# Mutating a nanobody against a Paenibacillus transcriptional repressor

Target, a transcriptional repressor from Paenibacillus: MAMELDMALDKLKSTGVRMTPQRYAILSFLLQSMTHPTADEIYRALADRFPSMSVATVYNNLKVFIEAGLVRELTYGDDSSRFDADMSEHYHAICEHCGTIADFEFPPLTEIEVAAATHTGFQVHGHRMEVYGICSACAKRVSH

Starting nanobody, numbered sequentially along the chain: EVQLVESGGGLVQAGGSLRLSCVASGITISTNFLAWYRQPPGNERDWVATIVREFTDYADSVKGRFTVSRDNAKNTLYLQMNSLEPEDTATYYCWDYVNNIWGQGTLVTVSS

Folding the sequences together gives this model.
């Protein structure tokens, strides 16, 4: 937790993004989040600290973080984007029935990047992977 | 109980300097997110400076002229203000993000 915040602050410094109180609050909320909140959920969580801050301001700051490589935008299954600042290596499982997104830790699949570079001749810079299926809550409901 | 008490404000000529203090009780400032804000007469509060752990940052209007620092032994946050301009006239507040606590403010008046 503290190490992840320090890494994020260092990255912000290297990119030249100013760390205003609103930006710190948004980034800190995302780093501590056990979920992948929407911009509206972030706004509601911070409204008591920043009563004049709008949802649009939250979204604009999220875009700054995305351009800086600190936040990922997740768009699975509906219109509302969700945001993830967990810089640790992890992957996502998506429930095909209810759309729930769960994190799971797994060593980076670097072999797929090497294989892709070898097969295609690309300078491979990364990959994205998710698995899909039925979450435990949906599976329990269906089996009964 | 968390309290923040600012001091050090006053009247100063343009080009002058002041050092503001914010004495904290009920929190440990070395690990918290602390900020200075200011409210010019008839205007909203504007962010001035932030300190969190070893990191500091400043609004463009004060960068290079103002320095935020802290003394952990005295549990005190400082704002050193140099090369003051009439536009710096405001009530200055310190703010603790975690507890959402403001000090009472200290008035700085910069005369031309």
């Amino acid at each position: 937790m503290a190490m992840e915040l320090d890494m994020a602050l260092d990255k912000l410094k290297s990119t030249g993004v100013r760390m205003t109180p609103q930006r710190y609050a948004i980034l800190s909320f995302l780093l501590q989040s056990m979920t992948h909140p929407t911009a509206d959920e972030i706004y509601r969580a911070l409204a008591d600290r920043f009563p004049s801050m709008s949802v649009a301001t939250v979204y604009n700051n999220l875009k700054v973080f995305i351009e800086a490589g600190l936040v990922r935008e997740l768009t699975y299954g509906d219109d509302s984007s969700r945001f993830d600042a967990d810089m640790s290596e992890h992957y996502h499982a998506i429930c095909e029935h209810c759309g729930t997104i769960a994190d799971f830790e797994f060593p980076p699949l670097t072999e797929i990047e090497v294989a892709a570079a070898t097969h295609t001749g690309f300078q491979v810079h990364g990959h994205r992977m998710e698995v899909y299926g039925i979450c435990s809550a949906c599976a329990k409901r269906v089996s009964h | 109980e968390v309290q923040l008490v600012e001091s050090g404000g006053g009247l100063v000529q343009a080009g002058g300097s002041l050092r503001l203090s914010c004495v904290a009780s009920g929190i440990t400032i070395s690990t918290n997110f602390l900020a200075w804000y200011r409210q010019p007469p008839g205007n909203e509060r504007d962010w001035v400076a932030t300190i969190v752990r070893e990191f500091t940052d400043y609004a463009d209007s004060v960068k290079g002229r103002f320095t935020v620092s802290r003394d952990n032994a005295k549990n005190t946050l400082y704002l050193q203000m140099n090369s003051l301009e009439p536009e710096d006239t405001a009530t200055y507040y310190c703010w603790d993000y975690v507890n959402n606590i403001w000090g009472q403010g200290t008035l700085v008046t910069v005369s031309s």

Every structure here was computed, and every effect on binding is a judgment drawn from a modelled interface, not a measurement.

## Candidate 1: Asn100→Gly

With Asn100→Gly in CDR3, predicted binding suffered severely. The asparagine had hydrogen-bonded to the backbone of the target's Asp48 and rested against Arg49. Glycine has no side chain to do either job and makes a loop more flexible, which may explain why the complex could no longer be modelled with confidence. The starting sequence remained the working design.

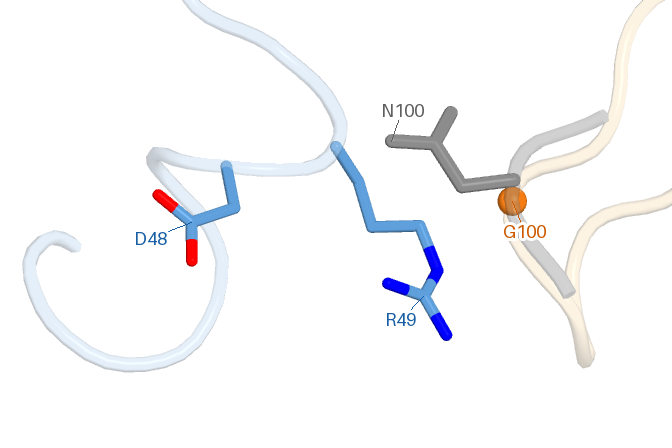
Asn100→Gly beside Asp48 and Arg49, with the old side chain in gray, the new residue in orange and the target in blue. The close-ups each come from a single predicted structure, whose polar contacts are dashed; the description keeps to bonds found in a majority of the models.

## Candidate 2: Tyr97→Phe

With Tyr97→Phe in place, the binder appeared to match the working design in modelled binding. This CDR3 ring still lay against the target's Tyr24, Ala25 and Arg49 and kept its backbone hydrogen bond to Arg49, losing only Phe50. The hydroxyl therefore seemed to contribute little here. Tyrosine was retained.

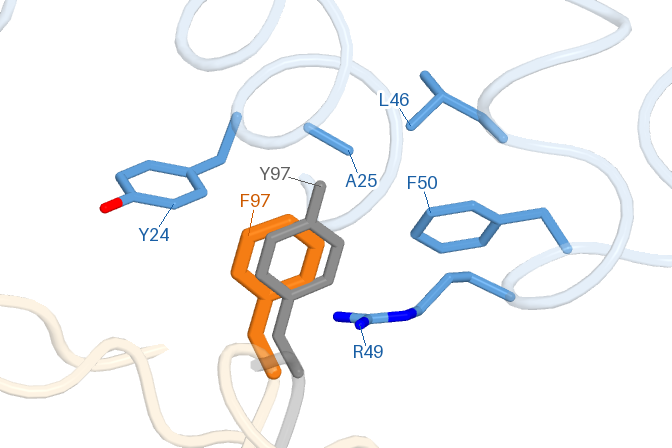
Tyr97→Phe among the target's Tyr24, Ala25, Arg49 and Phe50.

## Candidate 3: Phe33→Ile and Phe55→Leu

The binder with Phe33→Ile and Phe55→Leu was predicted to underperform the working design badly. Phe33 in CDR1 had covered the target's Pro21 and Tyr24, while Phe55 in CDR2 had lain along Leu9, Asp10 and Lys13. With both broad rings exchanged for smaller aliphatic groups, no reliable binding arrangement emerged. Lost packing was a plausible cause, though neither mutation could be singled out. Both were discarded.

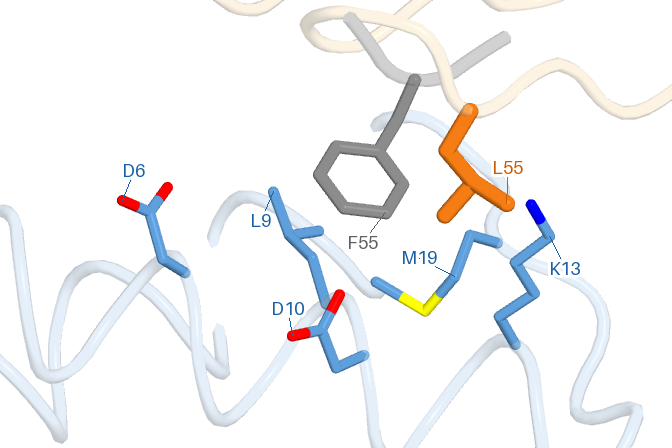
Phe55→Leu near the target's Leu9, Asp10 and Lys13.

## Candidate 4: Phe55→Arg and Asn99→Glu

Next came Phe55→Arg and Asn99→Glu, which together helped predicted binding. Arg55 gave up the phenylalanine's packing and hydrogen-bonded to the backbone of the target's Val17, a role suited to its long, polar side chain. In CDR3, Asn99 had only grazed the target's Arg49, and Glu99 found no lasting partner.

Other binder residues adjusted: Trp47 met the target's Arg18, Arg53 met Leu9, Asp57 shifted its packing from Arg18 to Met19, and Tyr97 left Phe50. The gain could not be assigned to either mutation alone, and both entered the working design.

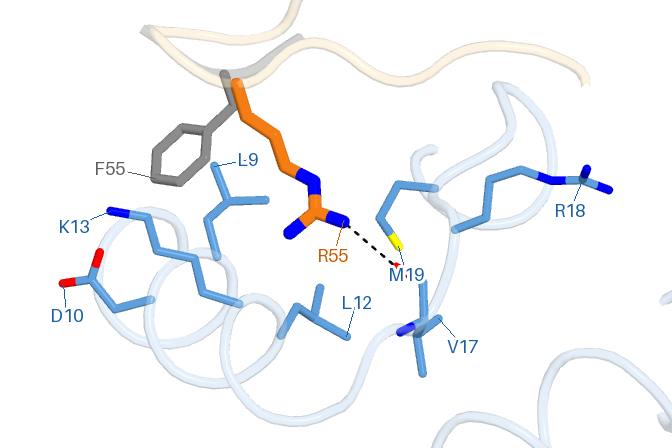
Phe55→Arg near the target's Leu9, Lys13 and Val17.

## Candidate 5: Tyr97→Trp

Tyr97→Trp was a probable impairment, according to the prediction. Tryptophan preserved the contacts with the target's Ala25 and Arg49, including the backbone hydrogen bond, and also reached Phe50. The contacts did not explain the decline, although the bulkier double ring may have fitted less comfortably than a single one. Tyr97 stayed.

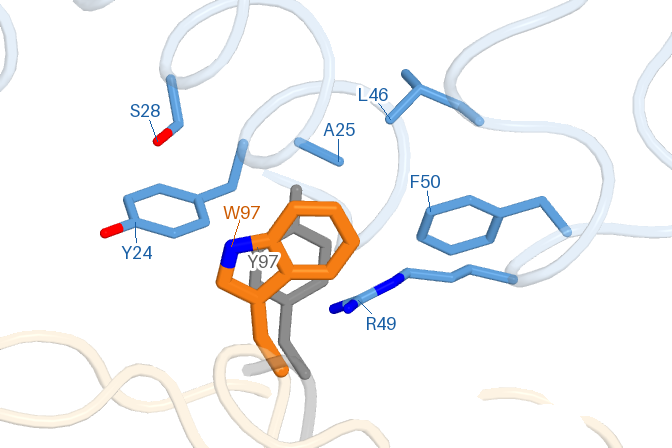
Tyr97→Trp among the target's Ala25, Arg49 and Phe50.

## Candidate 6: Arg53→Leu and Tyr97→Phe

Carrying Arg53→Leu and Tyr97→Phe, the binder formed a predicted interaction far weaker than that of the working design. Arg53 in CDR2 had made a salt bridge with the target's Asp6 and leaned on Leu9, whereas leucine only brushed them. Phe97 kept its backbone bond to Arg49 but moved its packing from Ala25 and Arg49 to Pro21 and Tyr24.

The binder's Val98 lost its own backbone bond to Arg49. Its Thr50 replaced Asp57 in bonding to the target's Met19 backbone, and Asp57 returned to Arg18. Tyr97→Phe had been neutral in the starting sequence, which cast suspicion on Leu53 or the combination, but the changes were too widespread to blame one contact. Neither mutation was kept.

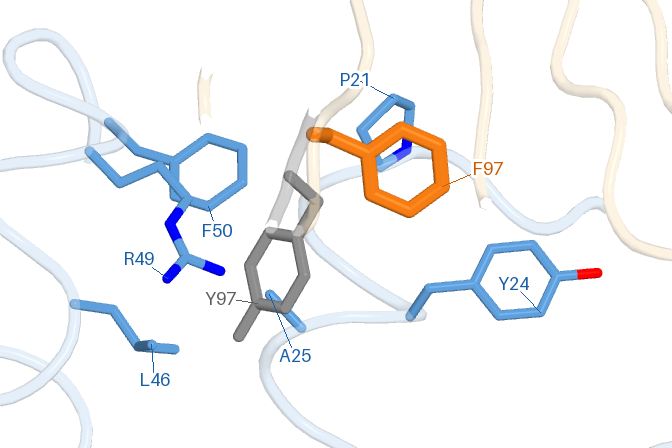
Tyr97→Phe near the target's Pro21, Tyr24 and Arg49.

## Candidate 7: Ala35→Val

With Ala35→Val in CDR1, predicted binding improved. Alanine had scarcely reached the target's Pro21, while valine's two additional methyl groups let it sit against the proline ring, probably filling a small nonpolar gap. The binder also gained contacts from Phe33 to the target's Ala25 and from Tyr97 to Phe50, plus a hydrogen bond from Arg55 to Tyr24. Val35 joined the working design.

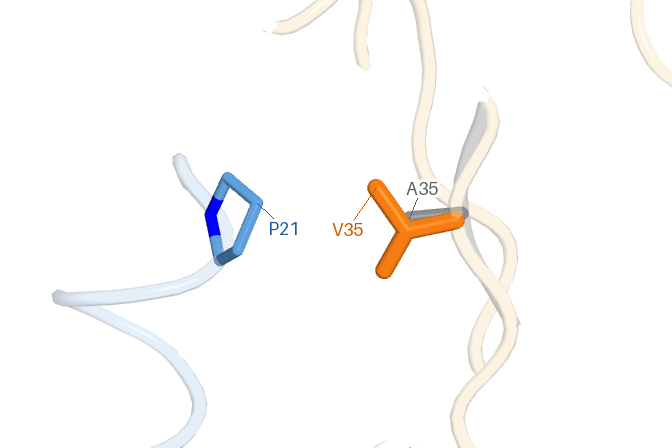
Ala35→Val beside the target's Pro21.

## Candidate 8: Asn100→Asp

With Asn100→Asp in place, the binder was expected to bind less well than the working design. Aspartate maintained the packing against the target's Arg49 and added a salt bridge to it, but the binder's Phe33 lost Ala25 and its Trp95 lost Arg49. An exposed charge pair may not have repaid those losses, particularly with the target's acidic Asp48 nearby. Asparagine was retained.

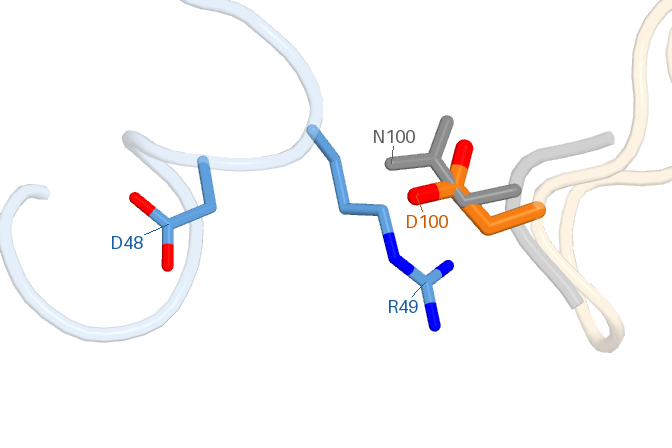
Asn100→Asp beside the target's Asp48 and Arg49.

## Candidate 9: Val52→Tyr

The binder with Val52→Tyr roughly matched the working design in predicted binding. Valine in CDR2 had touched the target's Tyr24, and the larger ring extended to Leu5 and Leu9 as well. However, the binder's Phe33 lost Ala25, and Arg55 lost its hydrogen bond to Tyr24. Gains and losses may have cancelled, and Val52 stayed.

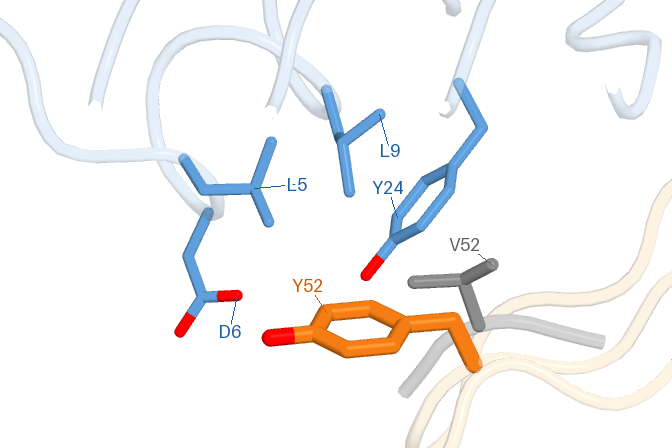
Val52→Tyr near the target's Leu5, Leu9 and Tyr24.

## Candidate 10: Arg55→Val

The next mutation, Arg55→Val, hurt predicted binding. Arginine had hydrogen-bonded to the target's Tyr24 and to the backbone of Val17. Valine touched only Lys13, while the binder's Asp57 regained Arg18. A short, branched side chain probably lacked the reach to supply either those bonds or the broad packing seen with phenylalanine. Arg55 was kept.

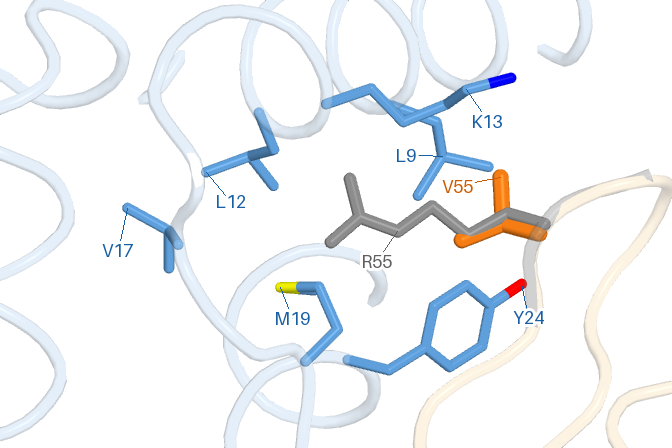
Arg55→Val near the target's Lys13, Val17 and Tyr24.

## Candidate 11: Thr50→Val

Thr50→Val was a probable improvement in computed binding. The mutation replaced a hydroxyl with a methyl group in CDR2 while preserving the side chain's shape. Threonine had contacted the target's Tyr24, and valine contacted Pro21 too, suggesting that this spot between two rings preferred a nonpolar group.

The binder's Arg53 also gained Leu5, although Trp47 lost Arg18 and Asp57 lost its hydrogen bond to the Met19 backbone. Val50 was carried into the working design.

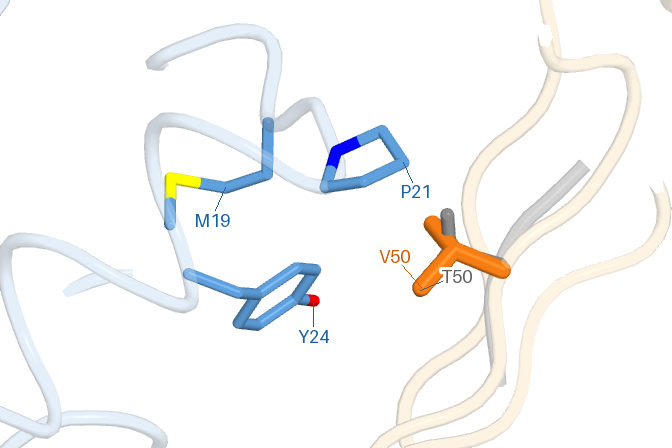
Thr50→Val beside the target's Pro21 and Tyr24.

## Candidate 12: Phe33→Tyr

Carrying Phe33→Tyr, the binder made a weaker predicted interaction than the working design. Phenylalanine had spanned the target's Pro21, Tyr24 and Ala25. Tyrosine added a hydrogen bond to the Tyr24 backbone and a contact with Ser28, but let go of Pro21. Accommodating the hydroxyl may have drawn the ring away from a more valuable nonpolar contact. Phe33 remained.

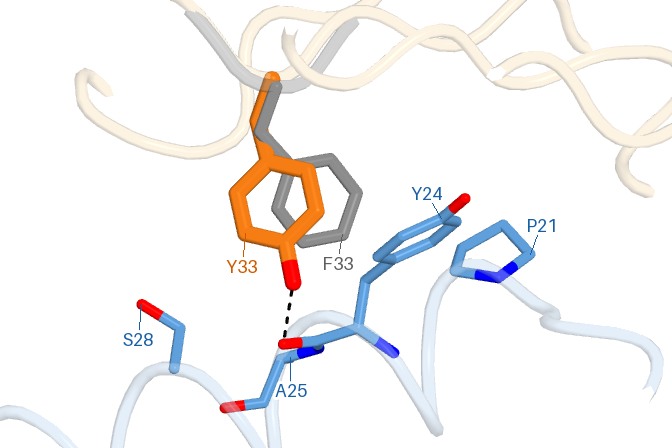
Phe33→Tyr among the target's Pro21, Tyr24, Ala25 and Ser28.

## Candidate 13: Asp57→Ala and Tyr58→Phe

With Asp57→Ala and Tyr58→Phe together in CDR2, predicted binding suffered. Alanine still touched the target's Met19 but could not reproduce the aspartate's hydrogen bond to Tyr24. Tyr58 had only skimmed the target's Arg18, and Phe58 had no persistent contact. The binder's Arg53 also lost Leu5. The missing hydrogen bond was a plausible cause, though this pair alone could not establish it. Both mutations were dropped.

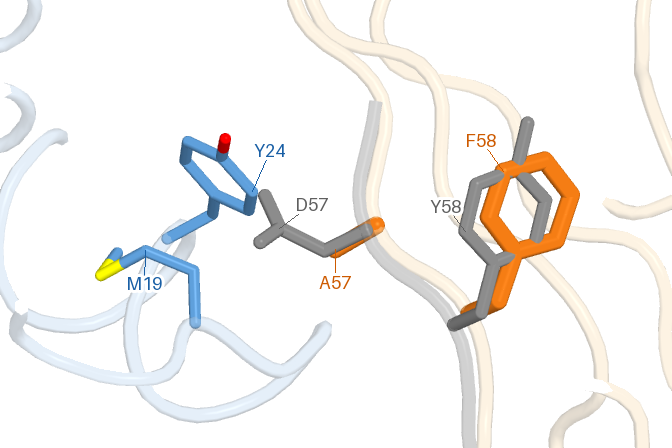
Asp57→Ala and Tyr58→Phe, shown with the target's Met19 and Tyr24.

## Candidate 14: Arg53→Pro

With Arg53→Pro in place, the binder appeared to equal the working design in modelled binding. Proline touched the target's Ala2, giving up the salt bridge to Asp6 and the packing against Leu5 and Leu9. The binder's Asp57 also lost Met19. The contacts did not explain this tolerance, though proline's rigidity may have suited the loop. The salt bridge thus seemed dispensable, and its loss an incomplete explanation for candidate 6. Arg53 stayed.

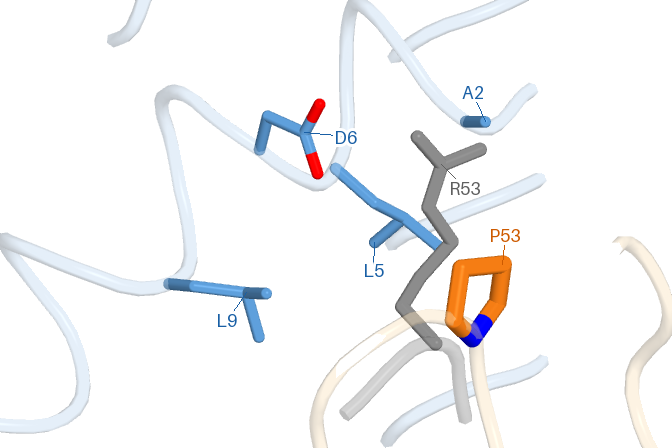
Arg53→Pro near the target's Ala2, Leu5, Asp6 and Leu9.

## Candidate 15: Arg55→Phe

The binder with Arg55→Phe was predicted to bind about as well as the working design. By this stage arginine simply rested against the target's Leu9, while the restored ring covered Leu9, Asp10 and Lys13. Either large side chain seemed to serve, a further caution against crediting Arg55 alone for the gain in candidate 4. Arginine was retained.

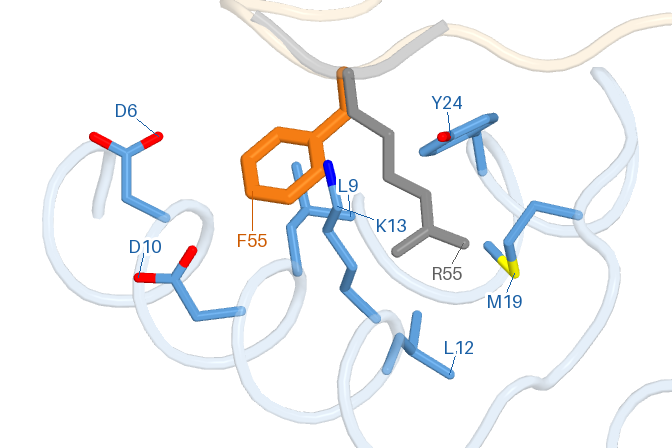
Arg55→Phe along the target's Leu9, Asp10 and Lys13.

## Candidate 16: Tyr58→Phe

Tyr58→Phe, now tested alone, left predicted binding essentially unchanged. Only the marginal contact with the target's Arg18 disappeared. Because the background was the same as in candidate 13, this result pointed to Asp57→Ala as the likely source of that decline. Tyr58 remained.

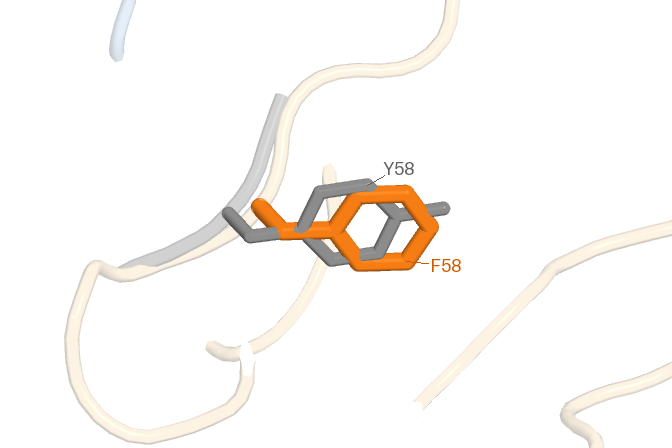
Tyr58→Phe, with no target residue close enough to be drawn.

## Candidate 17: Ala59→Trp

Ala59→Trp probably made no difference to computed binding. Alanine in CDR2 had lain just within reach of the target's Arg18, and tryptophan formed no stable contact at all. Extra bulk apparently offered nothing where it did not engage the target. Ala59 was kept.

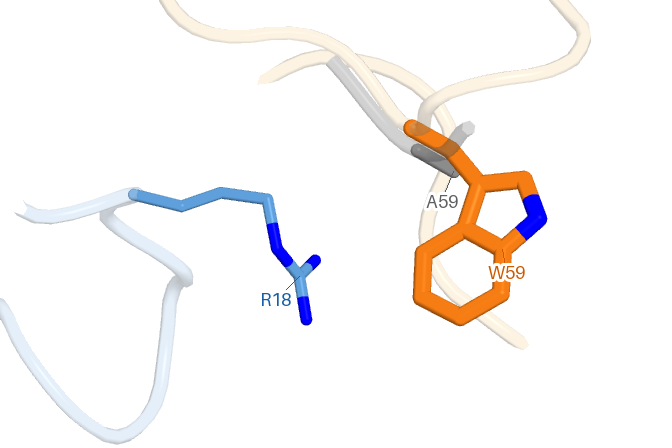
Ala59→Trp near the target's Arg18.

## Candidate 18: Arg55→Tyr

Carrying Arg55→Tyr, the binder formed a predicted interaction comparable to that of the working design. Tyrosine kept the contact with the target's Leu9, added Lys13 and hydrogen-bonded to Asp10. Meanwhile, the binder's Lys63 came close to the target's similarly charged Arg18. That repulsion might have offset a gain, although the tie with phenylalanine suggested that several large residues served equally well. Arg55 stayed.

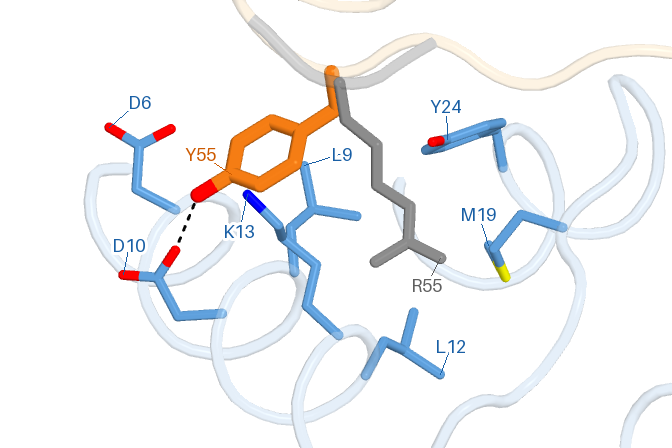
Arg55→Tyr along the target's Leu9, Asp10 and Lys13.

## The final design

The best design overall was candidate 11, carrying Ala35→Val, Thr50→Val, Phe55→Arg and Asn99→Glu. It had a confidently modelled interface and was predicted to bind far better than the starting nanobody.

Final sequence: EVQLVESGGGLVQAGGSLRLSCVASGITISTNFLVWYRQPPGNERDWVAVIVRERTDYADSVKGRFTVSRDNAKNTLYLQMNSLEPEDTATYYCWDYVENIWGQGTLVTVSS

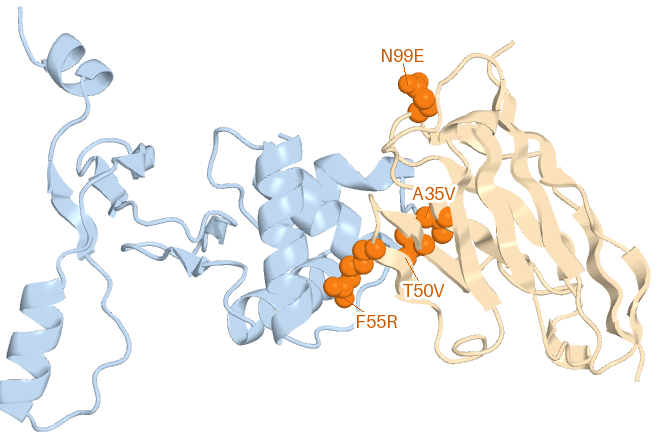
The final complex, with the target in pale blue, the binder in pale orange and the side chains that differ from the start as orange spheres.

## What this target wants from a binder

The predictions favored close, nonpolar packing around the target's helical Pro21, Tyr24 and Ala25. The binder supplied it through Phe33, Val35, Val50, Val52 and the framework residue Trp47. Both single mutations that improved predicted binding placed a valine against Pro21, while adding a hydroxyl at position 33 was disfavored.

Around the target's Arg49 and Phe50, the models featured Trp95 and backbone hydrogen bonds from binder residues 97 and 98. They favored a single aromatic ring at 97 over tryptophan, and neutral asparagine at 100 over glycine or aspartate. Toward the target's Arg18 and Met19 loop, Asp57 appeared worth preserving for its hydrogen bond to Tyr24. Framework Asp60 formed a salt bridge with Arg18, though its value was never tested.

Along the target helix bearing Leu9, the predictions allowed more choice. Binder position 55 accepted arginine, phenylalanine or tyrosine but fared worse with valine, and position 53 accepted arginine or proline. The tested changes at 58 and 59 mattered little. The paired mutations Phe33→Ile with Phe55→Leu, and Arg53→Leu with Tyr97→Phe, were strongly disfavored. Overall, the predictions favored filling small nonpolar gaps and avoiding added bulk, charge or hydrogen bonds that came at the expense of existing packing.